# Mutating a minibinder against a PglD N-terminal domain-containing protein

Our target was a PglD N-terminal domain-containing protein from Eggerthellales.

Target sequence: MKKLAIWGAGGTGIQIIEIAQWQNEEEHLWDEIFFVDNWKPEDEEIYGARNLHFGTVKELFSPDQVEFVIALGEPRDRKLRFEEIRAAGYGFGKVIAPTARVSQSATLGEGFVALDGALVEPLSVVGDGVMVGDYAAVGHGSTIGNYCHVGATSNIGGDNIFGDEVFLGLHCATKQGIKIGNYSVIGMGGIVLNDVPENVVMAGVPAKKIKDRDDDMRVF

Starting minibinder: GVPTAKERKVLDLLEASSERQIDALREMLEENDDDDDIDPETLEQLIASMERTLALIRRMKTEYDKRAYRSMFRELAYGAEGDEADRLLRALS

Modelled complex:
């Protein structure tokens, strides 16, 4: 039985560990759940779990013994940690709330996270490192690129195509058949009625471009 | 349980956002002549989706479920050390 390492012990980490603990009560997937956060003291207890630095994890556990999920809100940060973890030979788990509904015809990438009440409809294809927030939905037949963030209560329409590192803030919606380019942000409450190019920030109802997204712009 | 001041602020903002979304979509449906190429049935489906989300938010304000509410709230109040969430909330105000 593997252990689950949750990379990041901030607010997103606490959110994910609560779901992982709940999932583990139901499914008995992991014999221990712990944080990996290099910026917090080693062996600090956070939400009933110990914190380890990644270097210590590599000393204590072989890749067969632990799997990771990445609890960082920023898509680019998840990508960087995903690449670091994989380069060290470690694999990824999935954290799926017992109340989430993931269609058996959906394809899920590595390190997938679905929070309370999340929905992934039939024939959807979800990339690596994607997080689907509380009561958020990925509509039927949609393709979601790697490291995307789907904010709580957001509703992605059917047959959408998102590039990589797309960030949907809380409470967004898209109509059916929308394309959203890489690295674009939809601000909280945005309603997307038209295709969105890459590298932009959109906001409002209907969502309109408010600026280009700089390479170093952080949402979190 | 009773929501904290931060939790109340988030729920109030989500409720207001839902109301603005519904009002804007209804205005678009009423005009039915704008350039966005969206048929009335699509607008009606979006409105229905937003109304269901609004009902969920209102239910959370009166039937506080600490597990679900705490999970949703962390994305805004705690997950980005507050500054990013506050910035996003201000953009919607």
């Amino acid at each position: 039985m593997k252990k689950l390492a949750i990379w990041g012990a901030g607010g997103t980490g606490i959110q994910i560990i609560e779901i992982a603990q709940w999932q583990n009560e139901e499914e008995h997937l992991w014999d221990e759940i712990f944080f990996v956060d290099n910026w917090k003291p080693e062996d600090e207890e956070i939400y009933g779990a110990r914190n380890l630095h990644f270097g210590t994890v590599k000393e204590l556990f072989s890749p067969d013994q632990v799997e990771f999920v990445i609890a960082l809100g920023e898509p680019r940060d998840r990508k960087l940690r995903f690449e670091e973890i994989r380069a060290a030979g470690y694999g990824f788990g999935k954290v799926i709330a017992p109340t989430a509904r993931v269609s058996q015809s959906a394809t899920l990438g590595e390190g997938f996270v679905a929070l309370d009440g999340a929905l992934v409809e039939p024939l959807s294809v979800v990339g690596d490192g994607v997080m689907v927030g509380d009561y958020a939905a990925v509509g039927h037949g949609s393709t979601i690129g790697n490291y995307c963030h789907v904010g709580a209560t957001s509703n992605i329409g059917g047959d959408n195509i998102f590039g990589d590192e797309v960030f949907l803030g809380l409470h967004c919606a898209t109509k059916q058949g929308i394309k959203i380019g890489n690295y674009s942000v939809i601000g909280m409450g945005g309603i997307v009625l038209n295709d969105v190019p890459e590298n932009v920030v959109m906001a409002g109802v209907p969502a309109k471009k408010i600026k280009d997204r700089d390479d170093d712009m952080r949402v979190f | 349980g009773v929501p904290t001041a931060k939790e109340r602020k988030v729920l109030d903002l989500l409720e207001a956002s839902s109301e603005r979304q519904i009002d804007a979509l209804r205005e678009m449906l009423e005009e039915n002549d704008d350039d966005d190429d969206i048929d009335p049935e699509t607008l009606e489906q979006l409105i229905a989706s937003m109304e269901r989300t609004l009902a969920l938010i209102r239910r959370m304000k009166t039937e506080y479920d600490k597990r679900a509410y705490r999970s949703m709230f962390r994305e805004l109040a705690y997950g980005a050390e507050g500054d990013e969430a506050d910035r996003l909330l201000r953009a919607l105000s």

Nothing here was measured: all structures and effects on binding were computational predictions.

## 1. S49Y, I57H and G79Q

We compared the S49Y, I57H, G79Q mutant with the starting design, and its predicted binding was judged equivalent. Y49 leaned more firmly on target N155 than the serine had, Q79 reached target F220, and H57 only grazed target T153 and H171. The added contact brought no net gain, so the starting design remained the current lead.

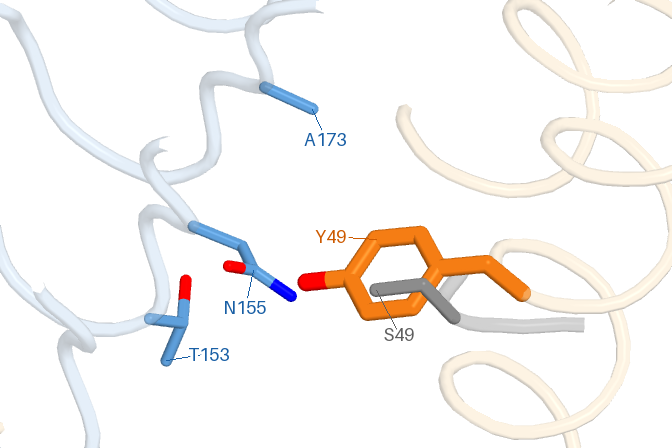
S49Y near target T153, N155 and A173, with the old side chain gray, the new one orange and target residues blue. Throughout, dashed lines are the polar contacts of just the one model drawn; some don't hold up in repeat predictions, and the text doesn't count them.

## 2. Y78N and G82V

Y78N with G82V had a favorable predicted effect on binding, and this mutant became the current lead. Y78 had merely brushed target G11, and neither new residue held a steady contact. Nearby, however, binder E81 met target F220 and binder A85 met target M188, so the pair may have helped indirectly by repositioning this stretch.

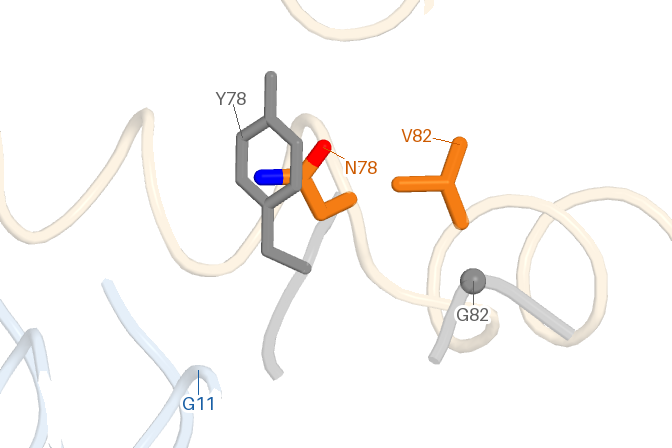
Y78N and G82V, with target G11.

## 3. Q21F and R70E

For Q21F with R70E, the prediction was greatly weakened binding, and we kept the current lead. Q21 had hydrogen-bonded to target H171 and the backbone of G189, while R70 had formed a salt bridge with target E18. Phenylalanine cannot make those bonds, and glutamate would face a like charge. Either might have been responsible, but the mutant could not be placed reliably on the target.

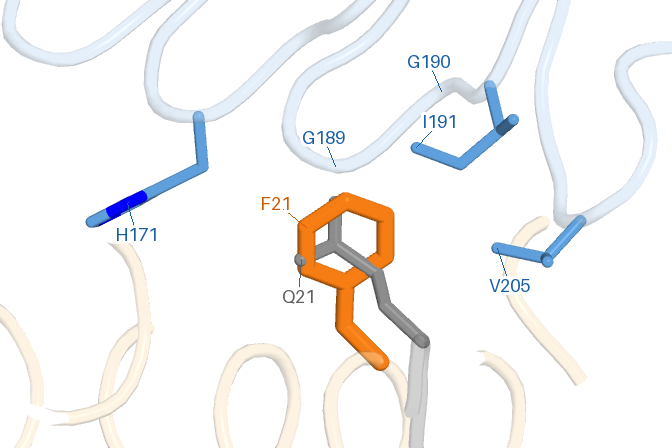
Q21F among target H171, G189, G190, I191 and V205.

## 4. I57V

Following I57V, predicted affinity fell below that of the current lead, and the mutation was dropped. The isoleucine had just reached target H171; valine, one carbon shorter, made no steady contact. Binder R74 also lost its salt bridge to target E18, and binder E75 its hydrogen bond to target Q15. Perhaps the larger side chain helped seat the helices.

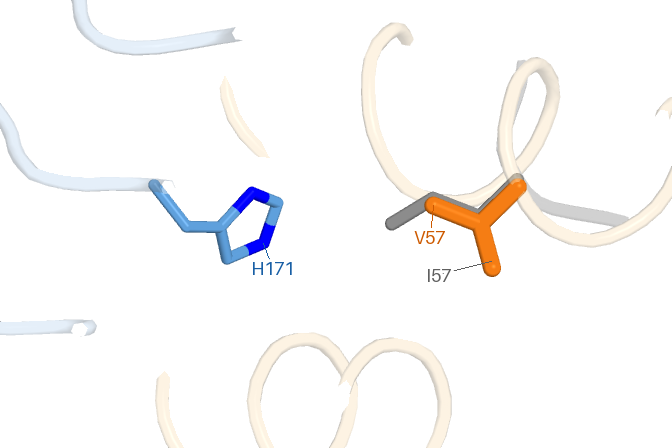
I57V beside target H171.

## 5. S18A, T42D and D83G

The S18A, T42D, D83G mutant was predicted to bind more tightly than the current lead, and replaced it. T42 had simply rested against target K175, whereas D42 added a salt bridge. A18 gave up a hydrogen bond to target H171, and position 83 had no steady contact before or after. The charge pair was a plausible source of the gain, though it was never tested alone.

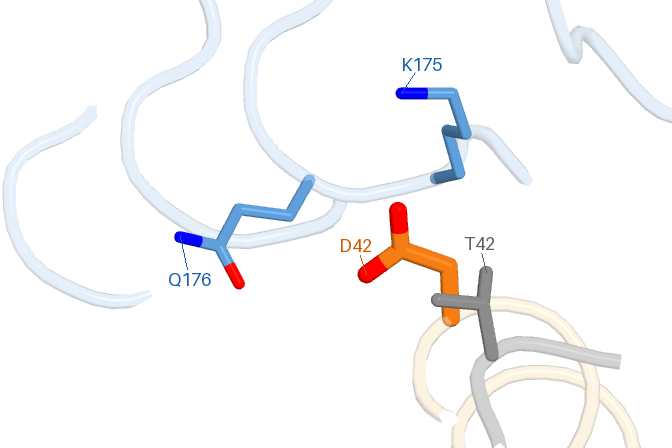
T42D near target K175 and Q176.

## 6. I38V, S49A and L56I

Against the current lead, the I38V, S49A, L56I mutant was judged the better binder in the predictions, and we carried it forward. Locally, little was gained: V38 eased away from target L193, A49 lost the serine's hydrogen bond to target N155, and I56 stayed against target Y135. But binder L25, M28 and I57 now pressed on target V205, P206 and H171, respectively, suggesting a better overall fit.

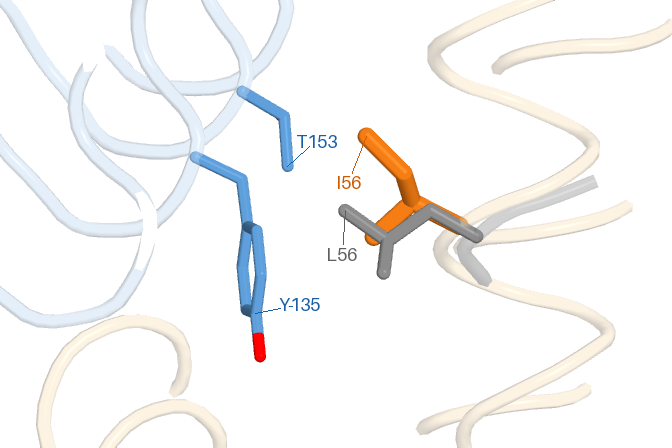
L56I beside target Y135 and T153.

## 7. T53H

The predicted effect of T53H was strongly unfavorable, and the current lead stood. The threonine had hydrogen-bonded to target N155 and the backbone of T153. Histidine kept the backbone bond and touched more residues, but lost the bond to N155. Binder L25, M28 and L46 also lost packing, as though the bulky ring had wedged the helices away.

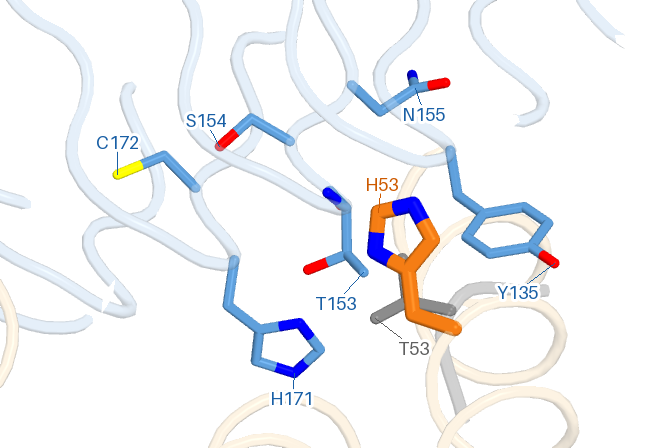
T53H among target Y135, T153, S154, N155, H171 and C172.

## 8. M28A, V82D and G83D

For M28A, V82D and G83D together, the computed verdict was much weaker binding, so none was kept. M28 had lain against target P206, V82 against G187, and G83 close to M188. None of the replacements held a steady contact. Trimming a hydrophobic side chain and putting two charges beside a nonpolar surface could both have hurt.

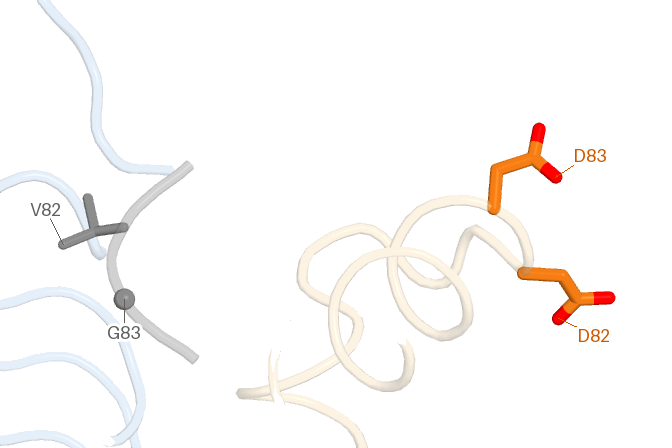
V82D and G83D, with the old binder overlaid on the new pose and no target residue near enough to draw.

## 9. L14A

With L14A, predicted affinity decreased relative to the current lead, which we retained. Leucine had packed against target H171, a ring that alanine scarcely reached, and binder I57 lost its contact there too. As with I57V, shrinking a hydrophobic neighbor of this histidine appeared costly.

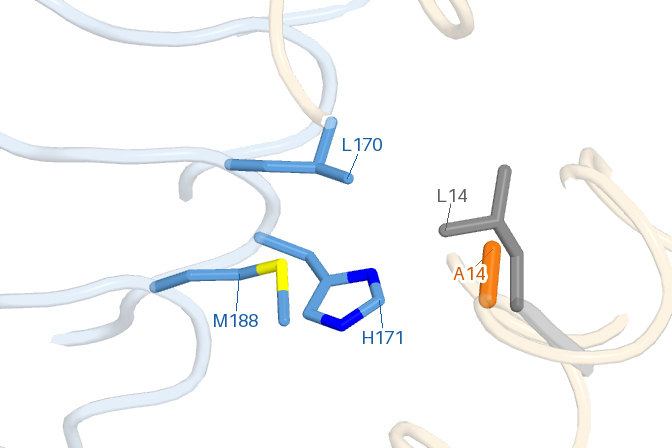
L14A near target L170, H171 and M188.

## 10. A80L

The A80L mutant was modelled as binding more tightly than the current lead, and took its place. The alanine had no steady partner. Leucine packed against target V201, its backbone hydrogen-bonded to that of target V219, and binder V82 now reached target I210. The larger hydrophobic side chain probably anchored this loop on a nonpolar patch.

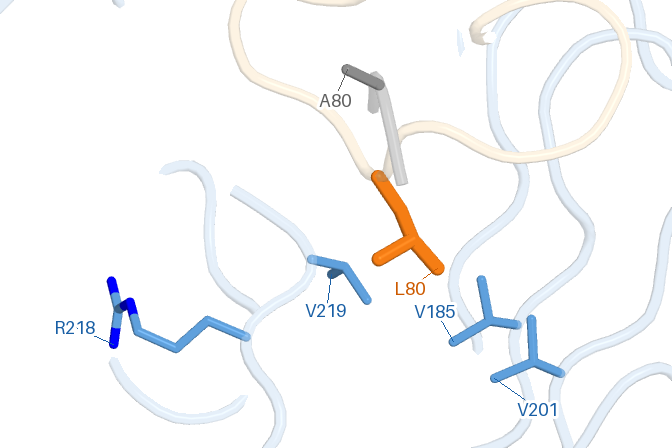
A80L with target V185, V201, R218 and V219, the old binder overlaid on the new pose.

## 11. S17A

Set against the current lead, S17A was judged far worse in predicted binding and was discarded. The serine had only skimmed target H171 and M188, and alanine still skimmed H171. Binder A24 and L25 came off target V205, but the slight local change did not explain so large a loss.

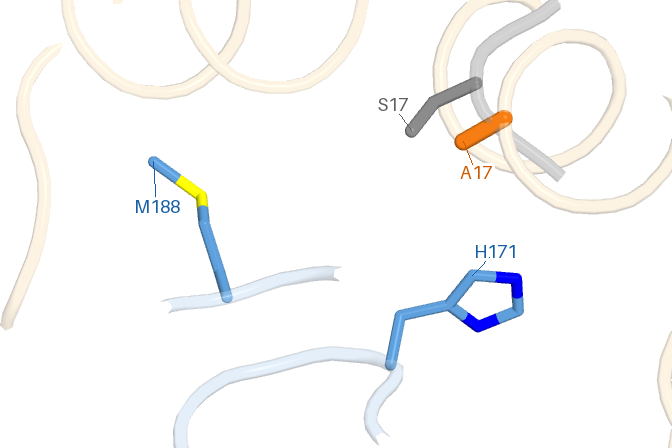
S17A beside target H171 and M188.

## 12. G79S

G79S had a sharply unfavorable predicted effect, leaving the current lead in place. The glycine had sat lightly against target V219 and F220. With serine, the binder shifted, position 79 grazed target L170 instead, and packing on target V205 was lost. Glutamine had been tolerated here in the first mutant, so any need for glycine may have arisen only once the loop was rearranged.

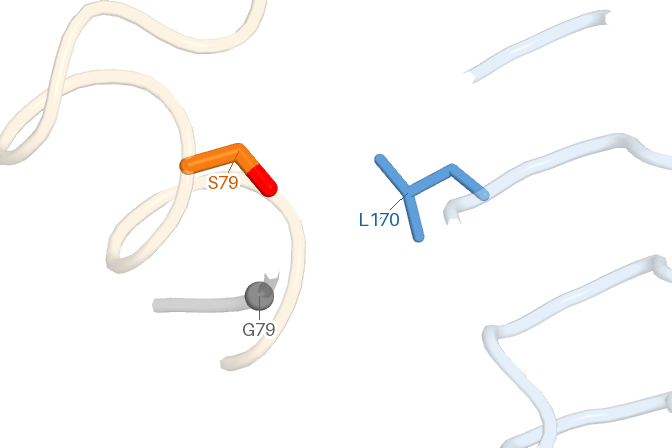
G79S near target L170, with the old binder overlaid on the new pose.

## 13. D42E, R70H and E84D

The prediction for D42E, R70H and E84D was severely weakened binding, and we set them aside. E42 preserved the salt bridge to target K175. However, H70 lost the arginine's bridge to target E18, and the shorter D84 no longer reached target M188. Those two losses seemed the likelier causes, though we could not separate them.

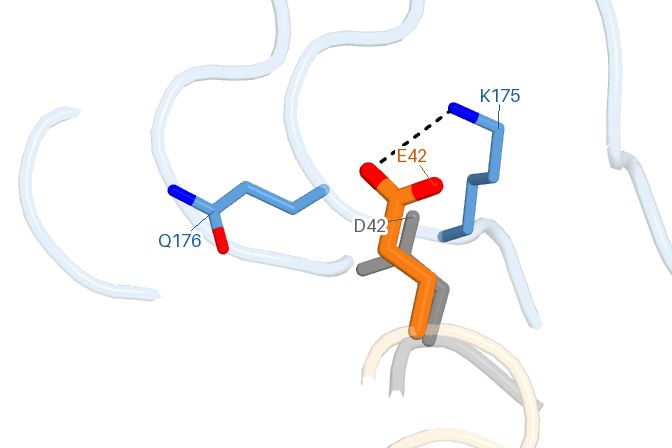
D42E near target K175 and Q176.

## 14. D36H, I56M and R67I

After D36H, I56M and R67I, predicted affinity dropped steeply, so the current lead was unchanged. Position 36 stayed clear of the target, and M56 added target T153 to the contact with Y135. R67 had paired with target E18 and lain against W22; the short, uncharged isoleucine did neither. That was one plausible cause, and binder L46 lost much of its packing as well.

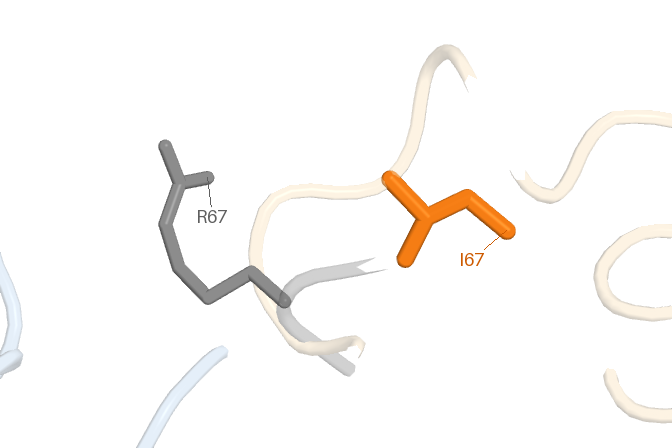
R67I, with the old binder overlaid on the new pose and no target residue near enough to draw.

## 15. A49F, E84I and A85M

The A49F, E84I, A85M mutant was predicted to bind much less tightly than the current lead, and went no further. F49 reached target G157 but lost the alanine's backbone hydrogen bond to N155. M85 stayed on target M188, while I84 left it. Binder L80 also lost its backbone bond to target V219, and V82 its contact with target I210, so the changes may have unseated the loop.

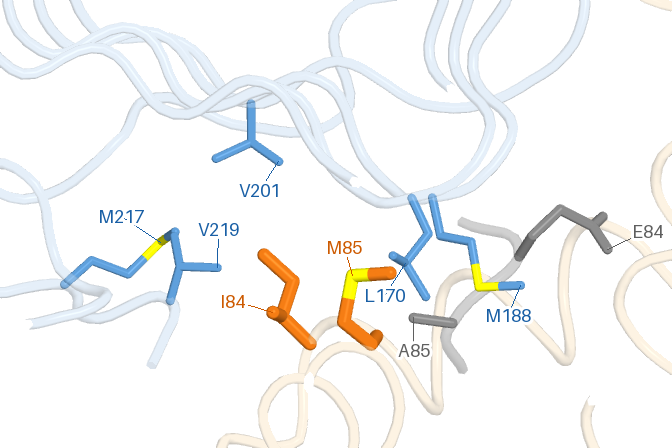
E84I and A85M with target L170, M188, V201, M217 and V219, the old binder overlaid on the new pose.

## 16. V2G

When V2G was compared with the current lead, its predicted binding was judged much worse, and it was rejected. Neither residue had a steady contact with the target, yet the binder shifted, and its L25, L46 and T53 lost packing. The contacts at position 2 offered no explanation.

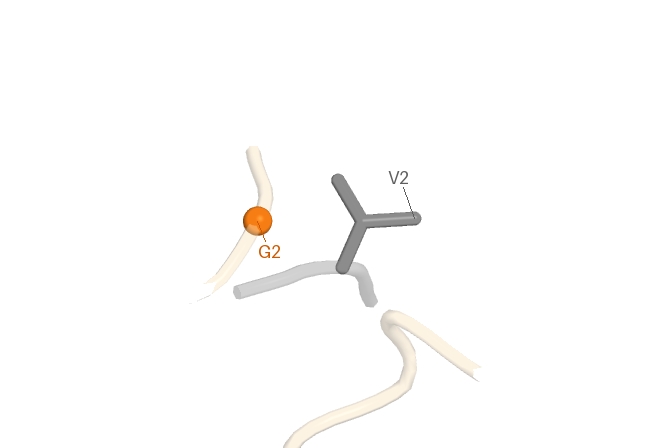
V2G, with no target residue near enough to draw.

## 17. E75K, E84D and L88F

E75K, E84D and L88F had a markedly unfavorable predicted effect, and the current lead held. E75 had hydrogen-bonded to target H149 and the backbone of A152. Lysine, longer and oppositely charged, lay against target Q15 instead, and the binder moved. D84 again lost target M188, while F88 gained packing on it and on target L170. That gain apparently could not offset the losses.

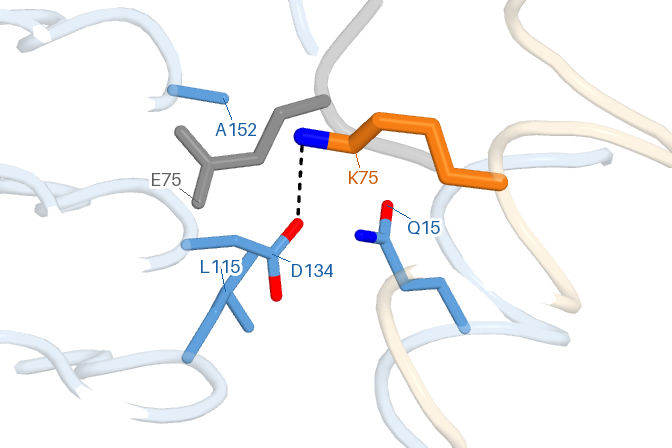
E75K with target Q15, L115, D134 and A152, the old binder overlaid on the new pose.

## What this target wanted from a binder

The best design was the tenth mutant, carrying S18A, I38V, T42D, S49A, L56I, Y78N, A80L, G82V and D83G. It was predicted to bind far better than the start, with a confidently modelled interface.

Final sequence: GVPTAKERKVLDLLEASAERQIDALREMLEENDDDDDVDPEDLEQLIAAMERTLAIIRRMKTEYDKRAYRSMFRELANGLEVGEADRLLRALS

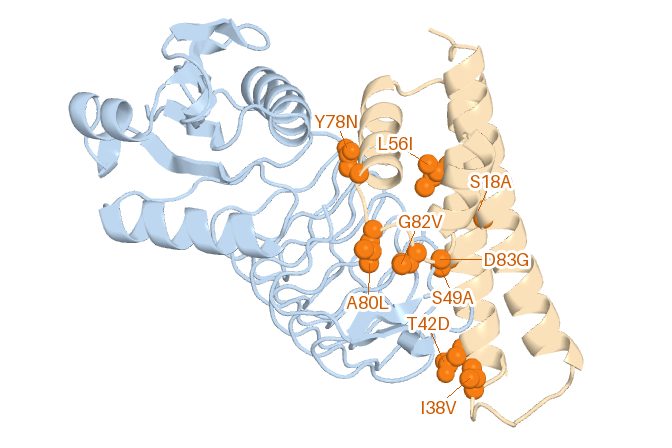
The final complex, with the target pale blue, the binder pale orange and side chains differing from the start as orange spheres.

The predictions favored hydrophobic side chains with enough reach: binder L14 and I57 against target H171, and L80 against target V201. They also favored a compact hydrogen-bonding residue at binder position 53, facing target T153 and N155, and serine over alanine at 17, for unclear reasons. Each of these was tested by a single mutation.

Other preferences rested on combined mutations or modelled contacts alone. The favored design placed an acid at 42 opposite target K175, and arginines at 67 and 70 opposite target E18. Binder Q21 and E75 supplied hydrogen bonds to the target backbone. Binder L25, M28 and L46 covered target V205, P206 and I191, respectively, while E84 and A85 rested on target M188.

The predictions argued against bulk at 53, shorter side chains at 14 and 57, and serine at 79 in the final loop. More tentatively, they disfavored acids at 82 and 83, shortening E84, and removing or reversing the charges at 67, 70 and 75. Extra contact at one position was often not enough when the binder lost its fit elsewhere.